# Nanobody variants against Immunity protein 10

Target, Immunity protein 10 from Actinomycetes (possibly a single domain of it): MTIKFTAQVVGVEELPDEETLLAGVAEHEDGSGLSLTFMCGLYEPDEQDTALGMDSYCLVTPDQGTAYGGVSEATLQDGVLRVVVAEHDLEALKLDETDIEAGLAVDNESVEQLRRGLRRILAYGRLDARPAIIRL

Starting nanobody (VHH): EVQLVESGGGLVQAGGSLRLSCAASGFLFVLNTMGWYRQAPGKQRVVVASIEPLGGADYANSVKGRFTISRDNAKNTVYLQMNSLKPEDTAVYYCARIVTLGDKERVSWGQGTQVTVSS

Modelled complex:
């Protein structure tokens, strides 16, 4: 039981004015279908972030699905991004399944940029939010 | 190299309509929440409408029913259709990219386009 899609959009953005690092994949250029967007701050979480439980990366999915932390596995191999999320985050992420696979229909440079961006994002913040399995 | 370029502003009589466009480049448009803000003379810049990547829209109470935000992800373009315009809608309108992380909302702005509604 795995959500599978082909991502036509792949990218990583450092947003200095927003103090945010963003990495994402999306099924279609027109915005239809599935997407995964990972975000973290460019600077270490502050005391307010920690008090609110927002001292980690976040994952954003369609229809305002949002969870801070909660990725248990992230693997990027042979042009396929595999992400596993915690079962207790399914409602917040508006997902029906924990396992997601995105085939990356983009050039190798874009795949390598995504790999580097995800390494940074998934390591951001509190240690217990980091995926138990990382093959990036 | 984020660029947000607004167009479509101008002078219009009360009761009229205008359509604003915003050409966006330099970022993953399809993954970002976009919006329109406005600033009347001497006032703070305030949100008019926002639209999420897959189309969920939100509006300020003062414009509900009169304004419609939309996006064309294939053209990296955000629109604001403004109907039944009133003199109080007179402002510089700014296209915006909106990023929320934690409890903070951060906004990147275009240069703005003037809308003037005469009675």
């Amino acid at each position: 039981m795995t959500i599978k899609f082909t991502a036509q959009v792949v990218g990583v953005e450092e947003l200095p004015d927003e103090e945010t690092l963003l990495a994402g994949v999306a099924e279609h250029e027109d915005g239809s279908g599935l997407s995964l967007t990972f975000m973290c701050g460019l600077y270490e979480p502050d005391e307010q972030d920690t008090a609110l439980g927002m001292d980690s990366y976040c994952l954003v999915t369609p229809d305002q699905g949002t969870a801070y932390g909660g990725v248990s596995e992230a693997t990027l191999q042979d042009g396929v991004l595999r992400v596993v999320v915690a079962e207790h985050d399914l409602e917040a992420l508006k997902l029906d399944e924990t396992d997601i696979e995105a085939g990356l229909a983009v050039d190798n440079e874009s795949v390598e940029q995504l790999r580097r961006g995800l390494r940074r994002i998934l390591a951001y913040g509190r240690l217990d939010a980091r995926p138990a399995i990382i093959r990036l | 190299e984020v660029q947000l370029v607004e167009s479509g502003g101008g002078l219009v009589q009360a009761g009229g309509s205008l359509r604003l466009s915003c050409a966006a480049s330099g970022f993953l448009f399809v993954l970002n929440t976009m919006g329109w803000y406005r600033q009347a003379p001497g006032k703070q810049r305030v949100v008019v409408a926002s639209i999420e990547p897959l189309g969920g829209a939100d509006y300020a109470n003062s414009v509900k029913g009169r304004f419609t935000i939309s996006r064309d992800n294939a053209k990296n373009t955000v629109y604001l259709q403004m109907n039944s315009l009133k003199p109080e809608d007179t402002a510089v309108y700014y296209c915006a990219r909106i990023v929320t992380l934690g409890d903070k909302e951060r906004v990147s702005w275009g240069q703005g386009t003037q809308v003037t509604v005469s009675s």

The site spanned target strands carrying V9, E13, T20, M39, Q64 and Y68, helices carrying D17, E18, Q48 and D49, and loops carrying D30, G31, Y43 and D63. It combined many acidic side chains with hydrophobic patches. Residues are numbered sequentially along each chain, not by an antibody scheme. All complexes were modeled, and the binding outcomes drawn from them were predictions, not measurements. Each variant was compared with its parent, the best design up to that point.

## L31Y

The CDR1 mutation L31Y reduced predicted binding. It replaced an aliphatic side chain with a larger aromatic one, but neither this variant nor the starting nanobody could be placed reliably on the target, so contacts could not explain the difference. L31 was retained.

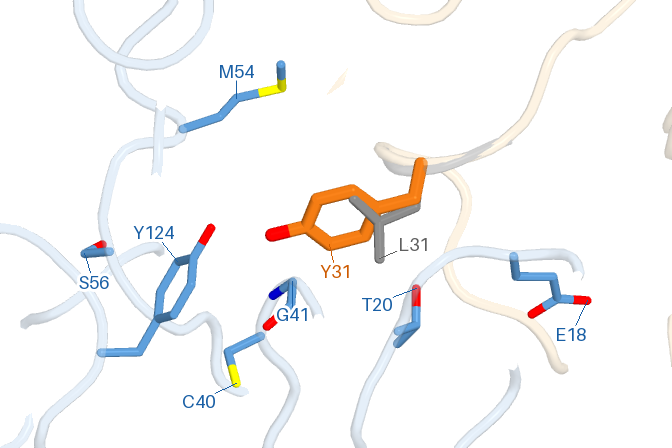
L31Y near target E18, T20, C40 and M54, with the old binder overlaid on the new pose, the old side chain in gray, the new one in orange and target residues in blue. Dashes in these pictures mark polar contacts in a single prediction; the description keeps to bonds found in a majority of the models.

## D103S

With D103S in CDR3, the nanobody was predicted to bind far better. Unlike its parent, it took up a well-defined position, in which S103 lay against target Q48 and hydrogen-bonded to target D49 through both backbone and side chain. Aspartate had probably been repelled by D49, whereas serine offered that carboxylate a small, neutral hydrogen-bond donor. This variant became the parent.

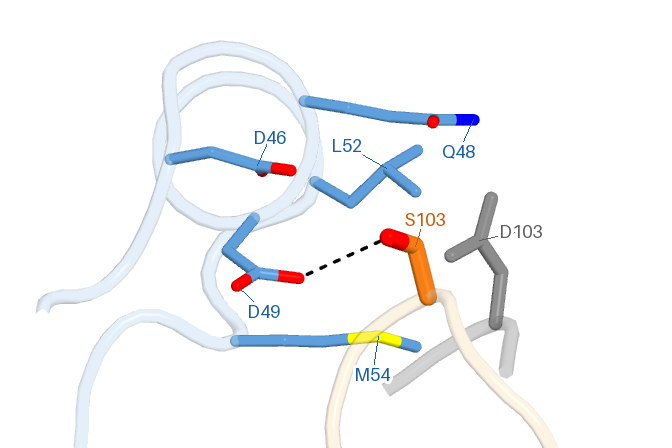
D103S with target D46, Q48, D49, L52 and M54.

## N32H

Predicted binding improved with N32H in CDR1. Asparagine had only grazed target E13, L15 and L22, while histidine formed a hydrogen bond to E13. Its slightly longer reach plausibly brought a donor within range of the carboxylate, outweighing the loss of packing between binder R97 and target L15. N32H was carried forward.

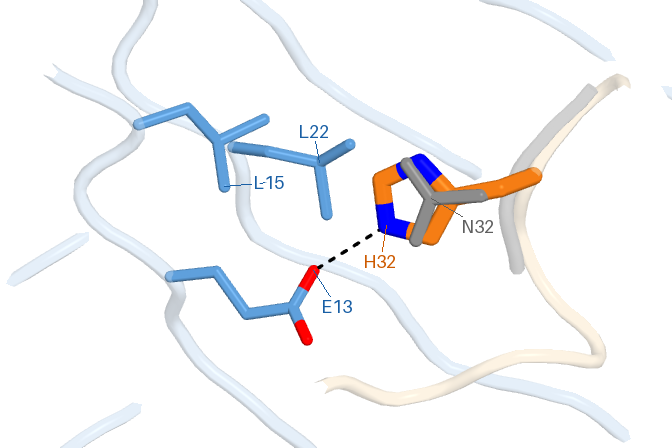
N32H beside target E13, L15 and L22.

## V30H

V30H in CDR1 greatly reduced predicted binding. Valine had rested against target V9 and G31, but histidine kept only the V9 contact, and the neighboring binder residue L31 lost its packing against target G24. The rigid ring may have fitted poorly and displaced this stretch of the loop. The parent kept V30.

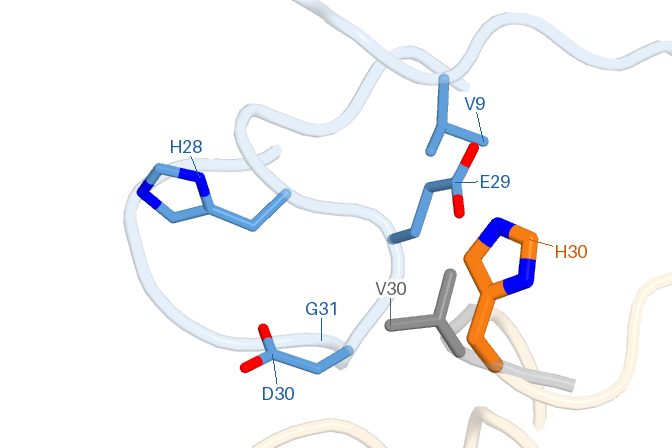
V30H with target V9 and the loop from H28 to G31.

## E52K, L101I and S103G

A variant combining E52K in CDR2 with L101I and S103G in CDR3 was predicted to bind worse. K52 still touched target Q64 but lacked glutamate's hydrogen bond to it, although binder T33 gained one. Leucine 101 had contacted target T20, M39, C40 and Y43, whereas the β-branched isoleucine reached only M39 and C40. G103 gave up serine's interactions with target Q48 and D49 and merely brushed M54 and Y68. The CDR3 losses offered a plausible explanation, but the mutations were not separated. None was kept.

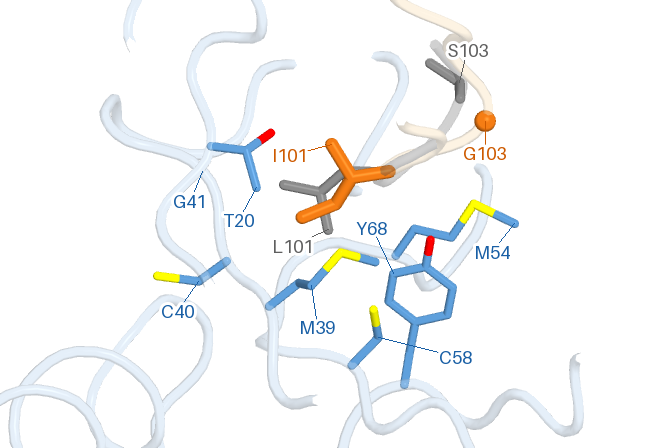
L101I and S103G among target T20, M39, C40, M54 and Y68.

## E52L

E52L left predicted binding essentially unchanged. Leucine preserved the packing against target Q64 but could not make glutamate's hydrogen bond, suggesting that this bond contributed little overall. The parent stayed as it was.

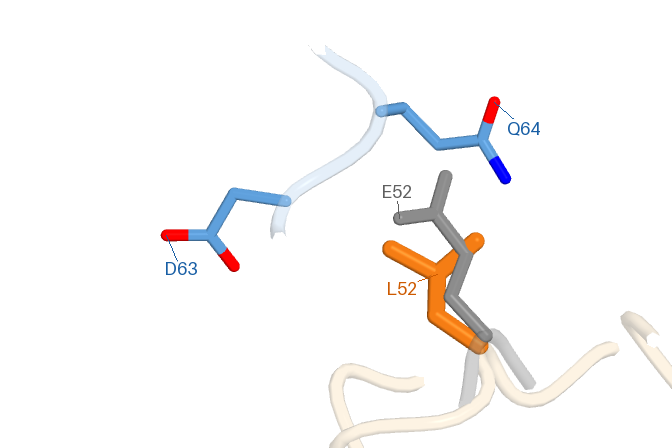
E52L next to target D63 and Q64.

## L28F, G102E and S103M

Predicted binding fell sharply when L28F in CDR1 was combined with G102E and S103M in CDR3. Like leucine, F28 lay against target G11 and E13 and kept a backbone hydrogen bond to E13. E102 retained glycine's backbone bond to target Y68 and added packing against D49 and M54, but brought a negative charge close to D49. M103 exchanged serine's interactions with target Q48 and D49 for contact with M54.

Elsewhere, binder L101 gained contact with target Y68, and binder V30 lost contact with target G31. Repulsion and lost hydrogen bonding at D49 were likely causes, though no single mutation could be blamed. The variant was discarded.

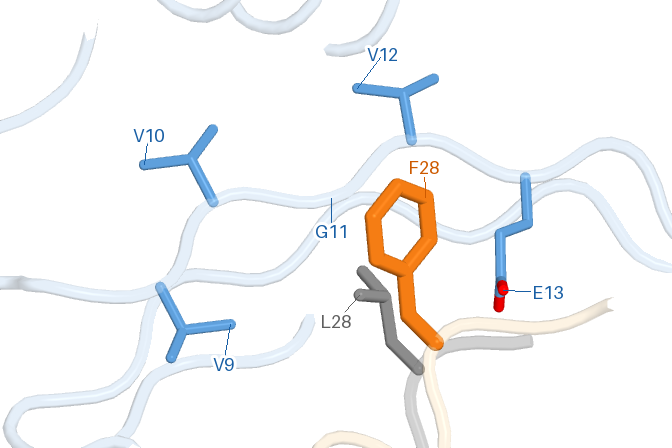
L28F along the target segment from V9 to E13.

## R106Y

The CDR3 variant R106Y was predicted to bind worse. Both side chains packed against target E18 and E19, but arginine's salt bridge to E19 became a hydrogen bond from a neutral tyrosine. This acidic pair appeared to favor a positive charge, and R106 was retained.

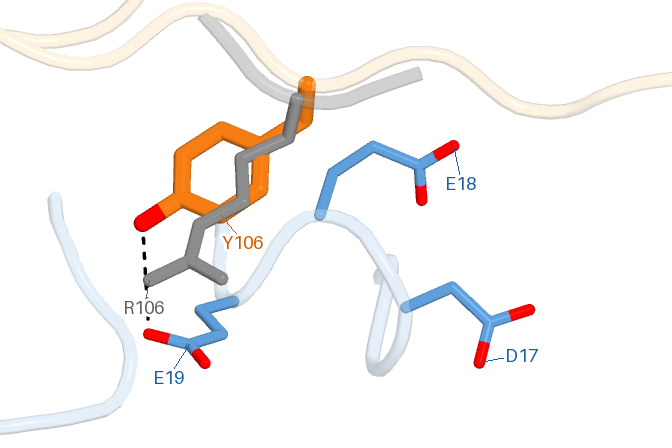
R106Y with target D17, E18 and E19.

## E52N

Predicted binding was about the same with E52N. Asparagine stayed against target Q64 but hydrogen-bonded to D63 instead, and binder L54 also gained contact with D63. The exchange of polar partners brought no evident advantage and was not adopted.

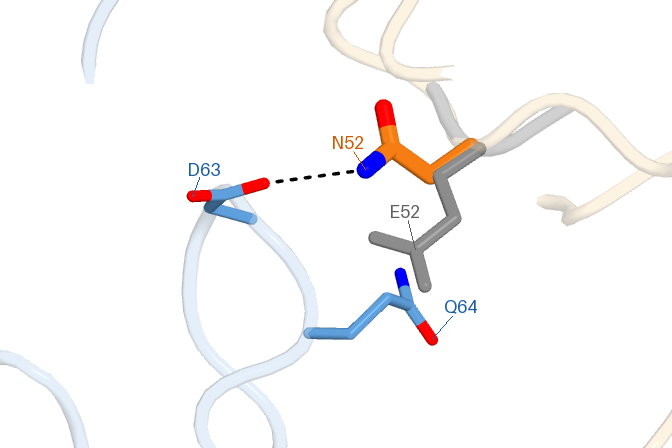
E52N beside target D63 and Q64.

## T33V, L54R and S108R

Together, T33V in CDR1, L54R in CDR2 and S108R in CDR3 improved predicted binding. T33 had made no persistent contact, and V33 only skimmed target Q64. L54 had packed against target S32 and P62; R54 kept the P62 contact and added a salt bridge to target D63 and a hydrogen bond to the backbone of target G33. At binder position 108, serine's hydrogen bond to target E18 gave way to arginine's packing and salt bridge with D17.

Binder L28 also gained contact with target V9, while binder E52 lost its hydrogen bond to Q64. Added positive charge plausibly suited the acidic surface, but this comparison could not apportion the gain. All three mutations entered the new parent.

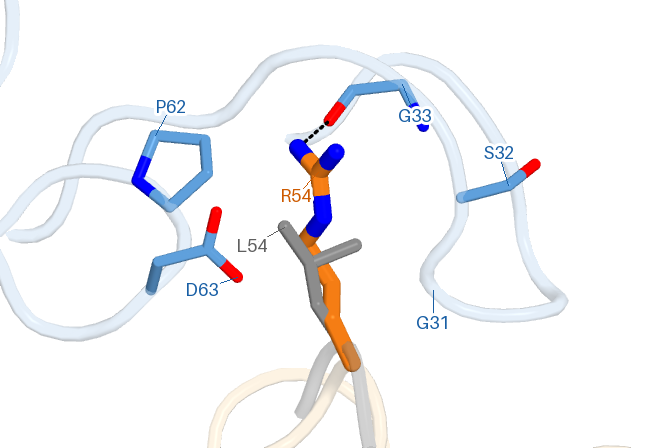
L54R with target G31, S32, G33, P62 and D63.

## R54Y

R54Y reduced predicted binding. Tyrosine kept contact with target P62 and both packed against and hydrogen-bonded to target S35, but arginine's bonds to target G33 and D63 disappeared. Binder E52 gained interactions with target D63 and Q64, while binder L28, V30 and R108 lost packing against target V9, G31 and D17, respectively. Accommodating the bulky ring may have shifted the wider interface. R54 was kept.

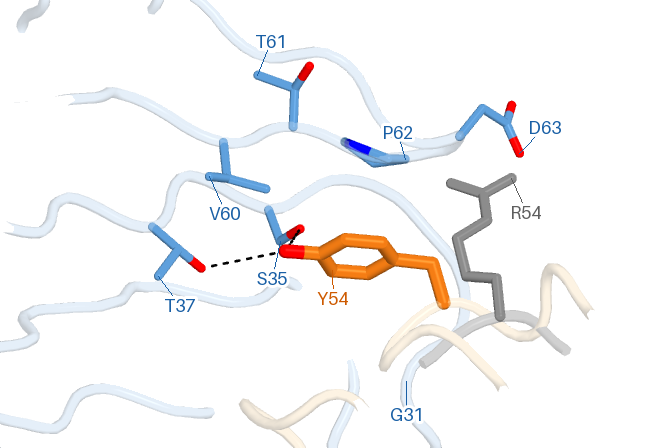
R54Y among target G31, S35, T37, P62 and D63.

## L28Y

The L28Y variant was predicted to bind about as well as its parent. Tyrosine preserved the packing against target G11 and E13 and the backbone hydrogen bond to E13, and touched V10 in place of V9. Binder V30 lost contact with target G31. The position seemed to tolerate a larger ring, perhaps because its hydrogen bond came from the main chain. The parent retained L28.

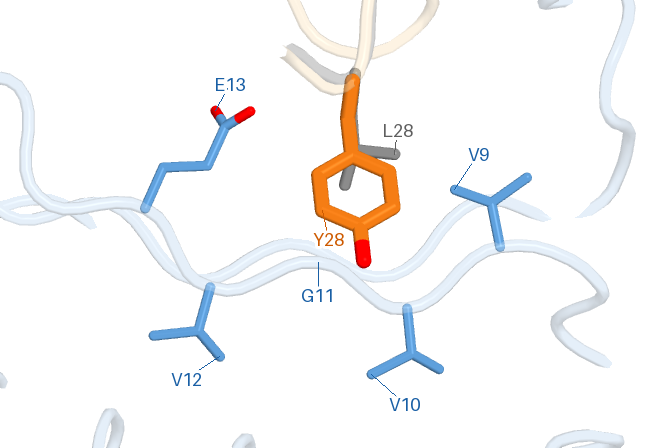
L28Y alongside target V9, V10, G11, V12 and E13.

## R54T

R54T made no appreciable difference to predicted binding. Threonine lost arginine's salt bridge and hydrogen bond and made only glancing contact with target G31, P62 and D63. Binder L28 and V30 lost packing against target V9 and G31, respectively. In possible compensation, binder L31 gained contact with V9, and binder E52 packed against D63 and hydrogen-bonded to its backbone. Arginine's bonds thus appeared dispensable, which pointed to bulk more than lost charge as tyrosine's drawback. R54 remained in the parent.

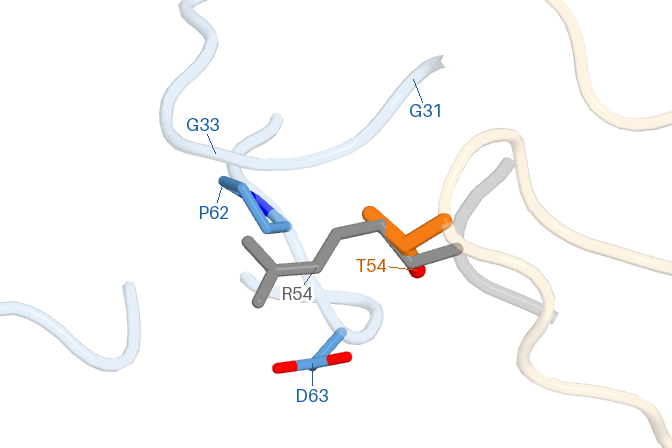
R54T near target G31, G33, P62 and D63.

## V30Q

Predicted binding held roughly steady with V30Q. Glutamine kept valine's contact with target G31 but not the one with V9. Since this polar, flexible side chain was tolerated, histidine's large penalty more likely reflected its ring shape than its polarity. The mutation was not carried forward.

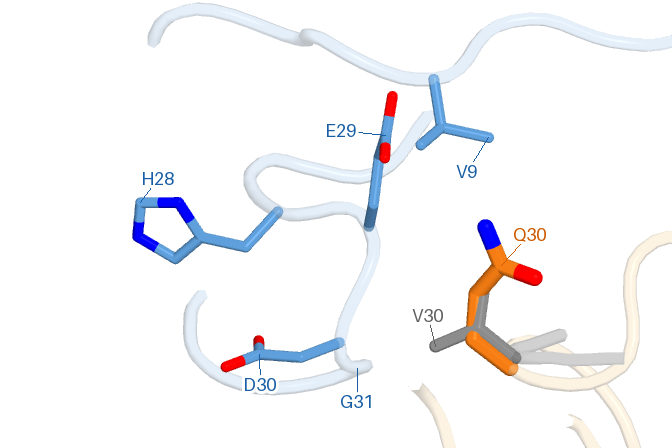
V30Q with target V9, H28, E29, D30 and G31.

## V33T

The reversion V33T left predicted binding effectively unchanged. Both of these similarly shaped residues made only marginal contact with target Q64. The earlier gain from three mutations therefore probably came from L54R, S108R or both. The tolerance of R54T hinted at S108R, but that mutation was never examined alone. The parent kept V33.

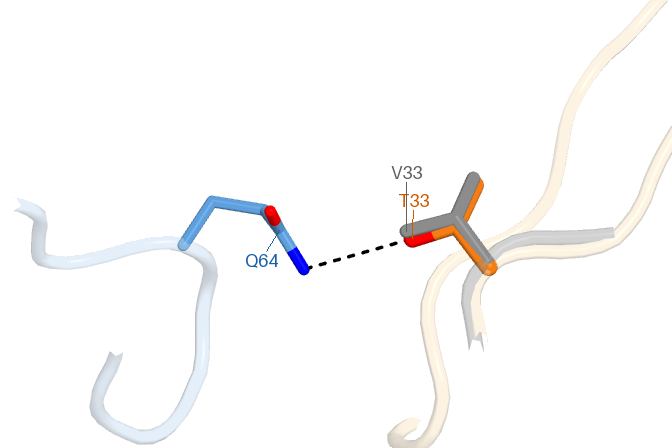
V33T near target Q64.

## E52N in the later parent

Made in the parent carrying V33, R54 and R108, E52N again left predicted binding about the same. Asparagine maintained packing against target Q64 and removed a negative charge close to target D63, while binder V30 lost contact with target G31. Any relief of repulsion was apparently small or offset, and E52 was retained.

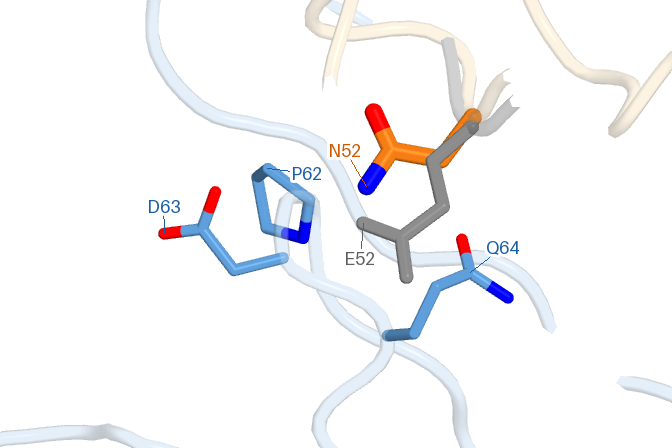
E52N with target P62, D63 and Q64.

## The final design and what the target favored

The best design carried N32H, T33V, L54R, D103S and S108R. It had a confidently modeled interface and was predicted to bind far better than the starting nanobody.

Final sequence: EVQLVESGGGLVQAGGSLRLSCAASGFLFVLHVMGWYRQAPGKQRVVVASIEPRGGADYANSVKGRFTISRDNAKNTVYLQMNSLKPEDTAVYYCARIVTLGSKERVRWGQGTQVTVSS

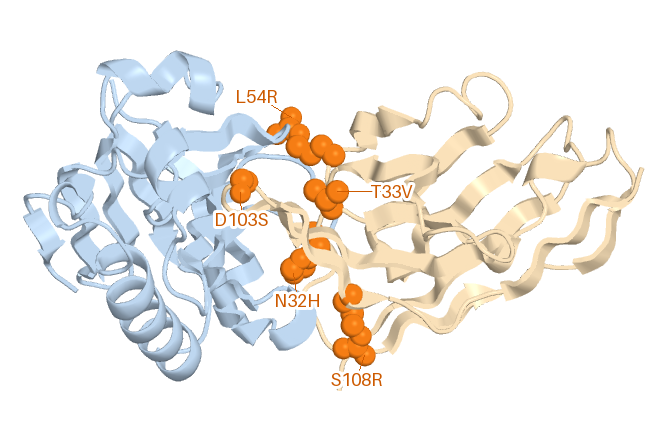
The whole final complex, with the target in pale blue, the binder in pale orange and side chains that differ from the start as orange spheres.

The predictions favored a binder that met this target's carboxylates with hydrogen-bond donors and positive charges. The clearest preference was for a small, neutral donor at binder position 103, where serine engaged target Q48 and D49. Histidine at 32 supplied a donor to target E13, and binder R97, R106 and R108 formed salt bridges with target E18, E19 and D17, respectively. Of these three arginines, only R106 was probed by a single mutation.

Aliphatic side chains supplied much of the packing: binder L101 against target T20, M39, C40 and Y43, binder V99 against target E18 and T20, and binder L28, V30 and L31 across target V9, G11, G24 and G31. The backbone of binder G102 bonded to target Y68, and framework residue N73 to the backbone of target D30. The predictions allowed latitude at binder positions 28 (leucine or tyrosine), 30 (valine or glutamine), 33 (valine or threonine), 52 (glutamate, leucine or asparagine) and 54 (arginine or threonine).

They disfavored aspartate at binder position 103, histidine at 30, and tyrosine at 54, at 106 and, in the poorly placed starting design, at 31. Combinations that replaced S103 while altering L101 or G102 also reduced predicted binding. Overall, the models favored keeping that CDR3 segment intact and keeping negative charge away from target D49.